The target is a YdhG-like domain-containing protein, possibly a single domain of it, with this sequence: MDSVQEYIDAIAPGHRSLFDRVSGLILEEFPQASVALSYGMPTYRVEKRRLHVGVWQHGVSIYGWGTDRDGGFSSRHPTLISGKATIRLRSKDTAVVTDDELRALIRAALRA

Its site spans strands and loops that mix aromatic and charged side chains. The starting binder is an antibody Fv: VH: EVTLKESGPALVKPTQTLTLTCTFSGFSFDDGGVQVGWIRQPPGKALEWLANIMSDDRKRYNPSLKNRLTISKDTSKNQVVLTMTNMDPVDTATYYCARRTIIEEEVWGQGTMVTVSS VL: DIQMTQSPSSLSASVGDRVTITCLASEDIQYDLAWYQQKPGKAPKLLIYAADDLESGVPSRFSGSGSGTDYTLTISSLQPEDFATYYCQQDYSNNYTFGGGTKVEIK

The two are predicted to dock like this:
């Protein structure tokens, strides 16, 4: 059995605070979002919209926004984009992205 | 370009173990959110999902076949391997591997026909 | 374990017709439903994911809808190249079940 809490409890200590920052901002913006594992990681759902948040080798990855639904994040931070539309945040360089920028991304991704 | 190709025997005798290899290129399991799965289709019949393996090595199996299936990956060889034990003529099918991600195009292999007969 | 009941099992329609295929899940799958098209001798092709999102390169005449347990694929104006078998699949649970398929024949 794989639960969201089991995933979170297993996050490496070096990435846990960044994960909690992103997760906390999502739940502050959308308190009624449901959370379940999807594609092996915590997935936040608001109606038909979803945002996947997982841990990668150097930090936290964010997936699931549609084309043009990132609140300008990719334009401001092109070096944090991997592949088609994966945001890869680095735990050793968290100040580069502000909470306001993350909130803008979250709102653009999950707002109907 | 993402590609996947199934390989393995075209003919298997009843009771033998089938081993199928999915060799892929154009993506890596190092990226989170990647799944590779196996699906089969008996001639003229519906698709049946068999198993998936995820980036973090978690595995999911069709419950009706769980005792017969093993899925694994070798990321150094870009391969996913499916083993199915105790083959029977009803297992005759085309076997596909496919890659699914959260946001990228889903890509299927061409499939490989496996016939199970004496 | 989630069963997917797809209907009809087959249908015949003319070019230009609106075609509707339904998929019923045995429990709420929260929009985690995909639609596939398969032509004879070919691997399946994903058309729609997340109930109503079109895969890249899929014509806009295809659309998905539904929620909870009831989902629908619609082809708004059937074209000759849409002759195929269509499958739904849920990817909500740990058992990614397909529906039984719907064969669409062009008159």
């Amino acid at each position: 059995m794989d639960s969201v809490q089991e995933y979170i409890d297993a996050i490496a200590p070096g990435h846990r605070s960044l994960f909690d920052r992103v997760s906390g901002l999502i739940l502050e913006e959308f308190p009624q979002a449901s959370v379940a594992l999807s594609y092996g990681m915590p997935t936040y759902r608001v109606e038909k919209r979803r945002l996947h948040v997982g841990v990668w080798q150097h930090g936290v990855s964010i997936y699931g926004w549609g084309t043009d639904r990132d609140g300008g994040f990719s334009s401001r931070h092109p070096t944090l984009i991997s592949g088609k539309a994966t945001i890869r945040l680095r735990s050793k360089d968290t100040a580069v992205v502000t909470d306001d920028e993350l909130r803008a991304l979250i709102r653009a991704a999950l707002r109907a | 370009e993402v590609t996947l190709k199934e390989s393995g025997p075209a003919l298997v005798k009843p009771t033998q173990t089938l081993t199928l290899t999915c060799t892929f290129s154009g993506f890596s399991f190092d990226d989170g959110g990647v799944q590779v799965g196996w699906i089969r289709q008996p001639p003229g019949k519906a698709l049946e999902w068999l198993a998936n393996i995820m980036s973090d090595d978690r595995k999911r199996y069709n419950p009706s076949l769980k005792n017969r299936l093993t899925i694994s990956k070798d990321t150094s060889k870009n391969q996913v391997v499916l083993t199915m034990t105790n083959m029977d003529p009803v297992d005759t099918a085309t076997y596909y591997c496919a890659r699914r991600t959260i946001i990228e195009e889903e890509v299927w292999g061409q499939g490989t026909m496996v016939t199970v007969s004496s | 374990d989630i069963q997917m009941t797809q209907s009809p099992s087959s249908l015949s329609a003319s070019v230009g017709d609106r075609v509707t295929i339904t998929c019923l899940a045995s429990e709420d799958i929260q929009y985690d439903l995909a639609w596939y098209q398969q032509k004879p001798g070919k691997a399946p092709k994903l058309l729609i994911y997340a109930a109503d999102d079109l895969e890249s390169g899929v014509p806009s005449r295809f659309s998905g809808s539904g929620s909870g347990t009831d989902y629908t694929l619609t082809i708004s104006s059937l074209q000759p190249e849409d002759f195929a078998t269509y499958y739904c699949q849920q990817d909500y649970s740990n058992n990614y079940t397909f529906g039984g398929g719907t064969k669409v024949e062009i008159k």

Numbering is sequential along each chain. Binder residues carry VH or VL, and unprefixed residues are the target's. Initially, CDR-H3 lies against Tyr39, Met41, His52 and Tyr63, while VL aspartates pair with Arg45, Lys48 and Arg50. All structures and binding outcomes here are computed, not measured.

Step 1 combines VH M54F in CDR-H2 with VL N94D in CDR-L3. The methionine only grazes Gly40, and the asparagine has no lasting contact. In the prediction, the variant looks like a better binder than the start, and it becomes the current lead. VH Phe54 rests against Tyr39 and Gly40, while VL Asp94 meets Ser38 and Tyr39 and hydrogen-bonds to the backbone of Tyr39 and Gly40. VL Gln30 also reaches Ser34, and VL Tyr92 reaches Ala36. A broad ring and a hydrogen-bond acceptor plausibly suit the Tyr39 loop, though neither change can be credited alone.

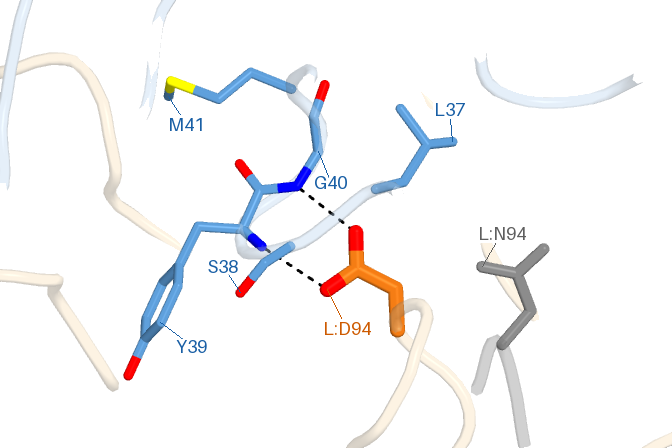
VL N94D near Leu37 to Met41, with the old binder overlaid on the new pose, the old side chain gray, the new one orange and target residues blue. Only one of the repeated predictions is pictured each time, with dashes for its possible hydrogen bonds; the discussion ignores those that don't recur across predictions.

Step 2 makes VL S93N in CDR-L3, where serine brushes Leu37. This yields a binder predicted to grip the target more firmly than the current lead, and the change is kept. VL Asn93 hydrogen-bonds to Ser3 and engages the Leu37 backbone through both its main chain and its side chain. The longer amide probably reaches partners that serine cannot, outweighing the loss of VL Asp94 packing against Tyr39.

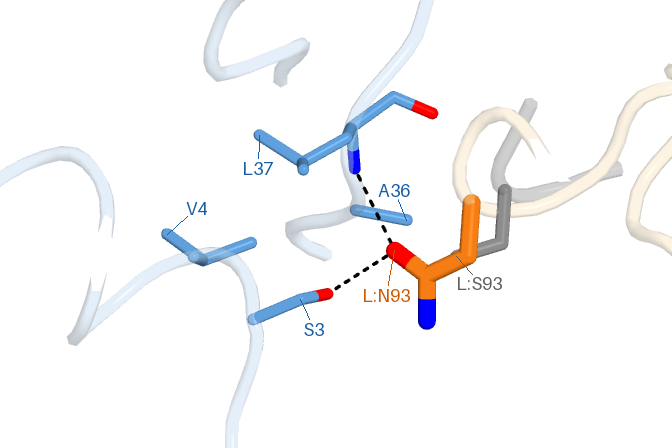
VL S93N beside Ser3, Val4, Ala36 and Leu37.

Step 3 pairs VL Y31E in CDR-L1 with VL N93L. The tyrosine lies against Glu47 and Lys48, and the asparagine bonds to Ser3 and Leu37. Predicted binding suffers badly, so both are dropped. VL Glu31 merely skims Arg50, and VL Leu93 sits loosely by Ala36 and Leu37 without the hydrogen bonds. The Ser34 bond and Ala36 packing from step 1 also disappear. Losing the amide and placing an acid near Glu47 could each contribute.

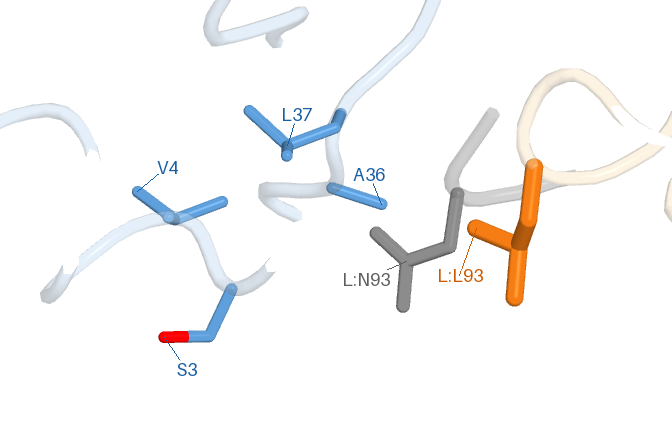
VL N93L beside Ser3, Val4, Ala36 and Leu37.

Step 4 tries VH I102L in CDR-H3 with VL Y92I in CDR-L3. VH Ile102 nestles among Tyr39, Met41, His52 and Tyr63, and VL Tyr92 leans on Ala36. Following these changes, the modelled complex is less stable, and the current lead stands. VH Leu102 keeps the same partners, but VL Ile92 loses touch with the target and VL Asp94 slips off Leu37. That suggests a cost in CDR-L3, although a poorer leucine fit cannot be excluded.

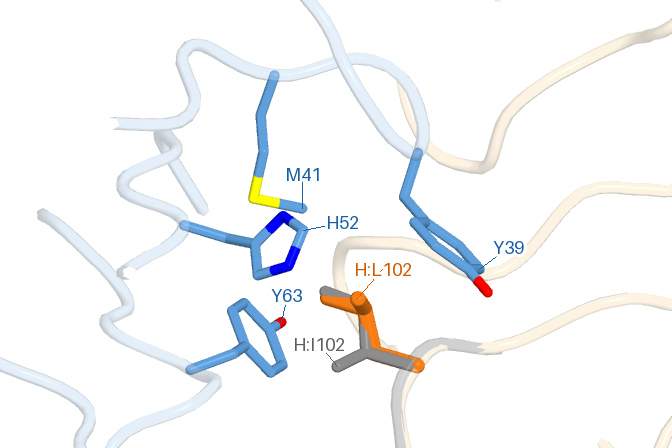
VH I102L among Tyr39, Met41, His52 and Tyr63.

Step 5 makes VH R100L in CDR-H3, where arginine has only glancing contact with Tyr39. Against the current lead, the variant loses on predicted affinity and is set aside. Leucine touches Tyr39 just as lightly, and VH Ile103 gains packing against Tyr63. The contacts do not explain the loss.

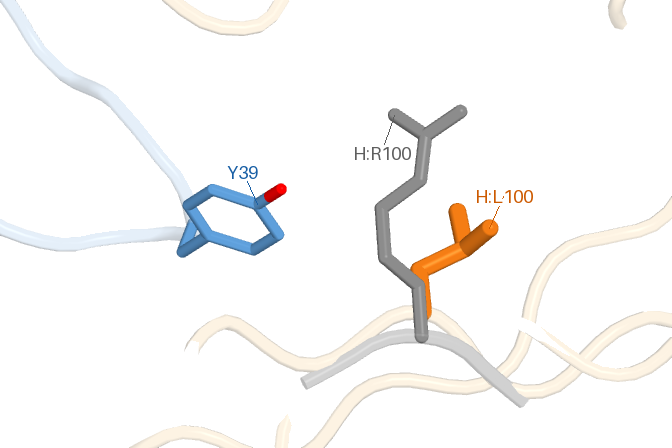
VH R100L next to Tyr39.

Step 6 introduces VH I103F in CDR-H3, where isoleucine sits loosely by Tyr63, Lys84, Ala85 and Thr86. The variant looks like a better binder in the model and becomes the current lead. VH Phe103 settles against Lys84 and Ala85, and VH Glu105 gains a salt bridge to Lys84. Backbone hydrogen bonds also link VH Asp30 to Arg88 and VL Gln30 to Arg50. The larger ring likely covers nonpolar surface that isoleucine hardly reaches.

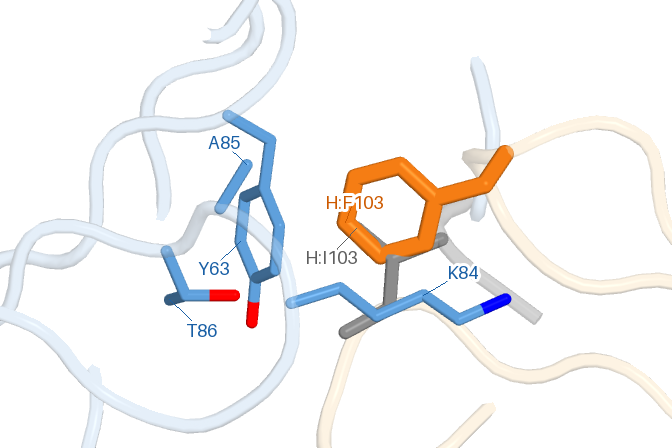
VH I103F with Tyr63, Lys84, Ala85 and Thr86.

Step 7 tests VH T101D in CDR-H3, where threonine makes a backbone hydrogen bond to Tyr39. The resulting binder is expected to grip about as firmly as the current lead, which stays. Aspartate preserves that bond and adds a salt bridge to Lys84. The bridge may add little because VH Glu105 already pairs with this lysine.

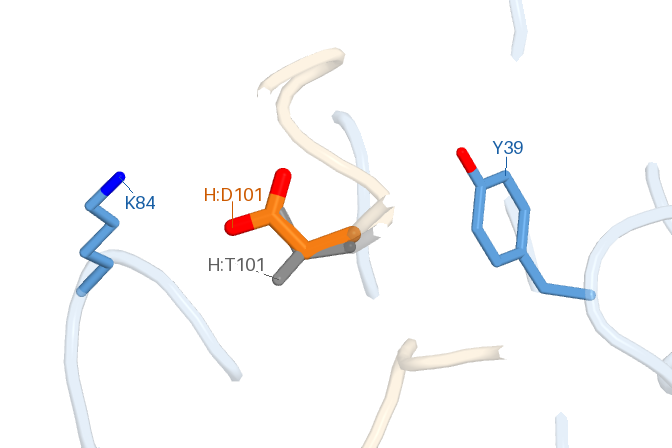
VH T101D with Tyr39 and Lys84.

Step 8 joins VH G32F in CDR-H1 with VL D32G in CDR-L1. The glycine lightly touches Tyr63 and Arg88, while the aspartate forms salt bridges with Arg45 and Arg50. Computed binding suffers heavily, and neither change is kept. VH Phe32 lies against Trp56 and Tyr63, but VL Gly32 holds nothing. Other contacts rearrange: VH Glu104 picks up Arg50, while the backbone bonds from VH Asp30, VL Gln30 and VL Ala50 vanish. Removing the arginines' acidic partner is a likely cause, though the new ring may also displace the binder.

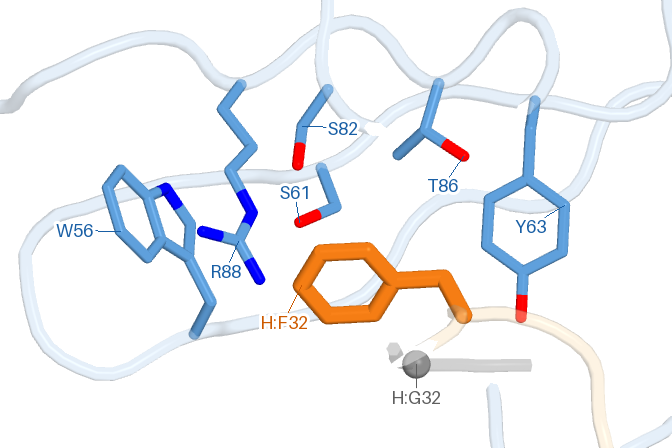
VH G32F near Trp56, Tyr63 and Arg88.

Step 9 makes VL D53W in CDR-L2, replacing a salt-bridge partner of Lys48. Following the change, the complex is predicted to be less stable, so aspartate stays. Tryptophan finds no steady partner, and VL Ala50 loses its backbone bond to Lys48. Bulk apparently cannot replace charge here.

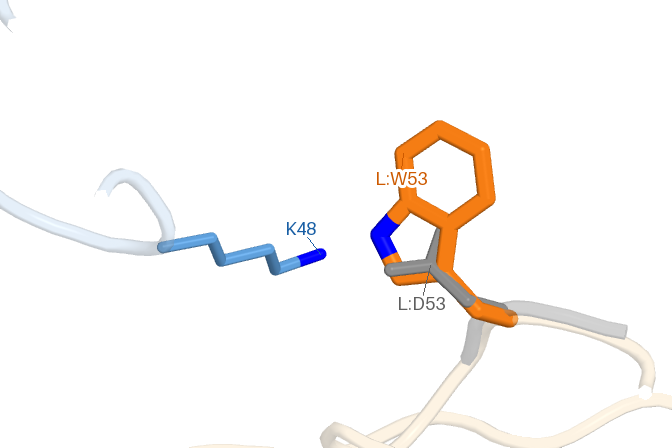
VL D53W near Lys48.

Step 10 tries VH R58G in CDR-H2, where arginine rests against Tyr7. The variant roughly ties the current lead on computed affinity and is not adopted. Glycine gives up the contact, while VH Arg60 gains a salt bridge to Asp2 and VH Arg100 settles against Tyr39. Either the Tyr7 contact matters little or these gains offset it.

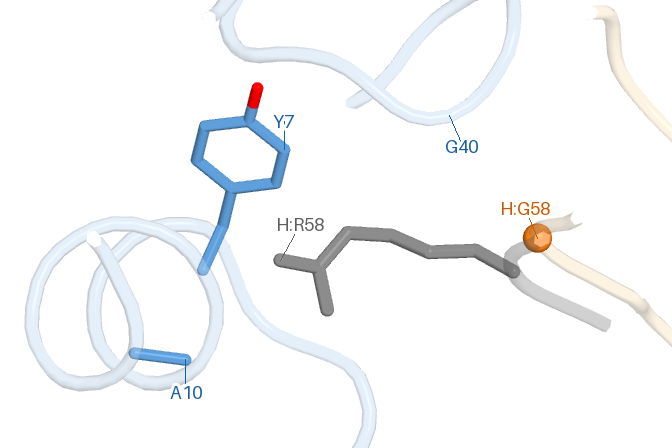
VH R58G with Tyr7, Ala10 and Gly40.

Step 11 makes VH D30S in CDR-H1, where aspartate has a backbone hydrogen bond to Arg88. As modelled, the variant looks like neither a better nor a worse binder, and the current lead remains. Serine keeps the bond, which presumably depends little on the side chain.

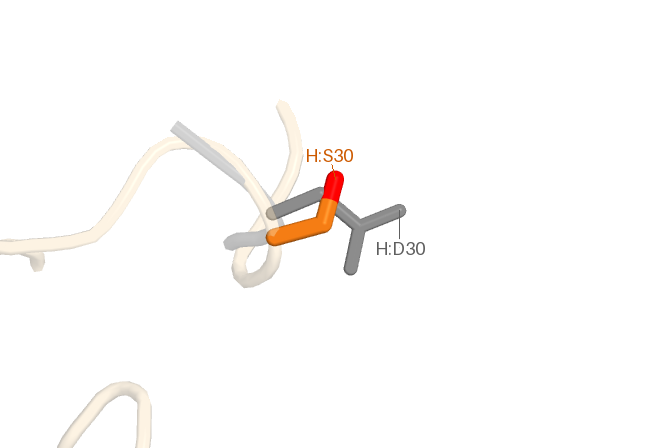
VH D30S, with no target residue close enough to draw.

Step 12 tests VL Y31W, where tyrosine lies against Glu47 and Lys48 and hydrogen-bonds to Glu47. It yields a binder with about the same predicted grip, so tyrosine is retained. Tryptophan preserves the packing without the hydrogen bond, suggesting that the ring is the useful part.

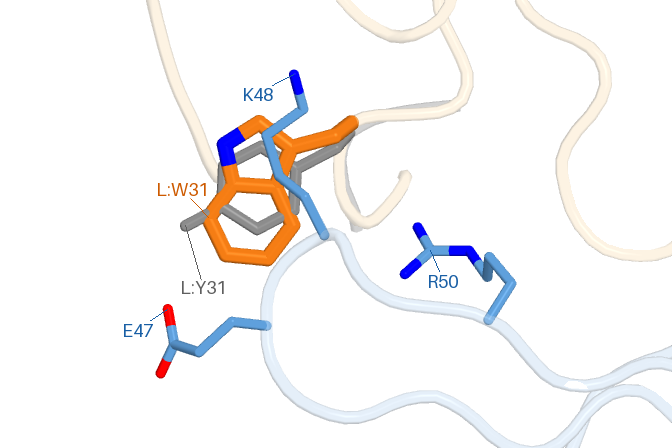
VL Y31W beside Glu47, Lys48 and Arg50.

Step 13 combines VH R100F with VL A50V in CDR-L2. The arginine grazes Tyr39, and the alanine has a backbone bond to Lys48. Modelled binding suffers, and both are dropped. VH Phe100 still only grazes Tyr39, while VL Val50 trades the hydrogen bond for packing. VH Phe103 shifts from Lys84 toward Tyr63, and the VH Glu105 bridge breaks. Together with step 5, this hints that VH Arg100 supports CDR-H3, but the valine may share the blame.

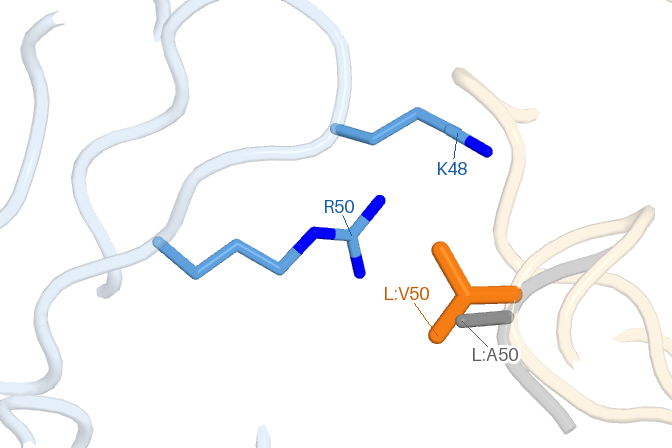
VL A50V beside Lys48 and Arg50.

Step 14 makes VH F103W, enlarging the ring that covers Lys84 and Ala85. Afterward, the computed complex is about equally stable, and phenylalanine stays. Tryptophan keeps those partners and adds Tyr63. Phenylalanine seems already to supply most of the useful packing.

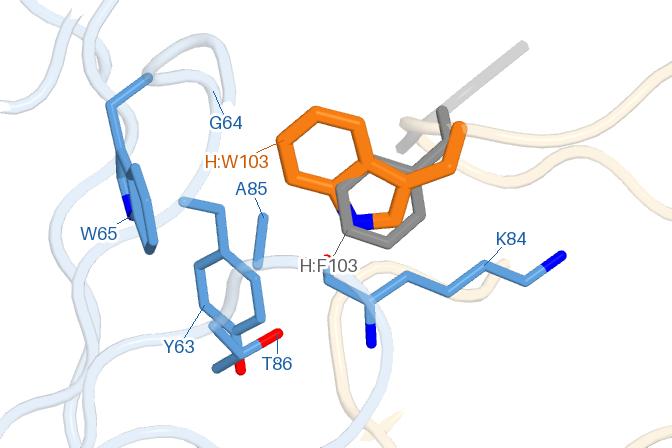
VH F103W with Tyr63, Trp65, Lys84 and Ala85.

Step 15 tries VH E105D, shortening the CDR-H3 acid that pairs with Lys84. Against the current lead, the variant roughly ties on predicted affinity and is not carried forward. Aspartate loses the bridge, while VH Arg100 gains packing against Tyr39. As in step 7, charge pairing with Lys84 appears to count for little.

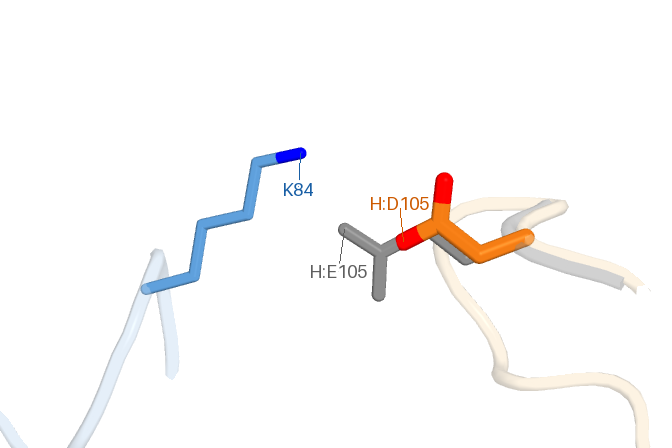
VH E105D near Lys84.

Step 16 makes VL Y31F, removing the hydroxyl from the tyrosine that bonds to Glu47 and lies along Lys48. The variant looks neither better nor worse in the prediction, leaving the current lead in place. Phenylalanine rests against both residues without the hydrogen bond, again suggesting that the hydroxyl is dispensable.

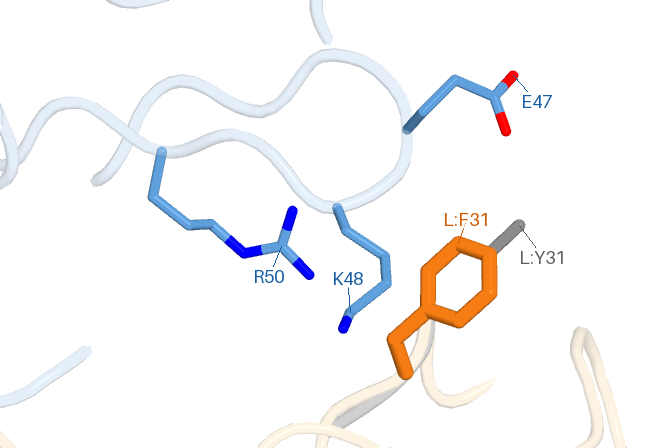
VL Y31F beside Glu47, Lys48 and Arg50.

The best design carries VH M54F, VH I103F, VL S93N and VL N94D. It is predicted to bind far better than the start, and its interface is modelled with confidence. Its sequence is: VH: EVTLKESGPALVKPTQTLTLTCTFSGFSFDDGGVQVGWIRQPPGKALEWLANIFSDDRKRYNPSLKNRLTISKDTSKNQVVLTMTNMDPVDTATYYCARRTIFEEEVWGQGTMVTVSS VL: DIQMTQSPSSLSASVGDRVTITCLASEDIQYDLAWYQQKPGKAPKLLIYAADDLESGVPSRFSGSGSGTDYTLTISSLQPEDFATYYCQQDYNDNYTFGGGTKVEIK

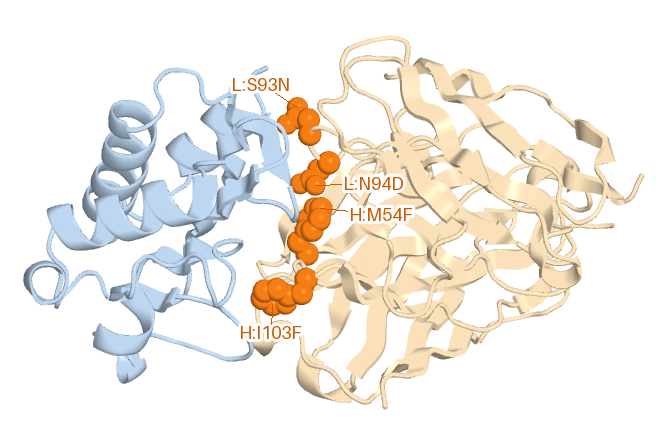
The final complex, with the target pale blue, the binder pale orange and side chains that differ from the start as orange spheres.

For this target, the predictions favor polar CDR-L3 side chains that hydrogen-bond to the backbone between Leu37 and Gly40: asparagine at VL 93, and aspartate at VL 94, the latter tested only alongside phenylalanine at VH 54. They favor an aromatic ring at VH 103 against Lys84 and Ala85, with VH Ile102 retained among Tyr39, His52 and Tyr63. Acids at VL 32, 52 and 53 match the basic patch of Arg45, Lys48 and Arg50, though only VL 53 is tested alone. Tyrosine, phenylalanine and tryptophan serve about equally at VL 31.

The changes tried at VH 30, 58, 101 and 105 make little predicted difference. The predictions argue against a hydrophobic replacement for VH Arg100 and against removing acids from the basic patch. With less certainty, because the changes come in pairs, they also disfavor losing the amide at VL 93 or the rings at VL 31 and 92.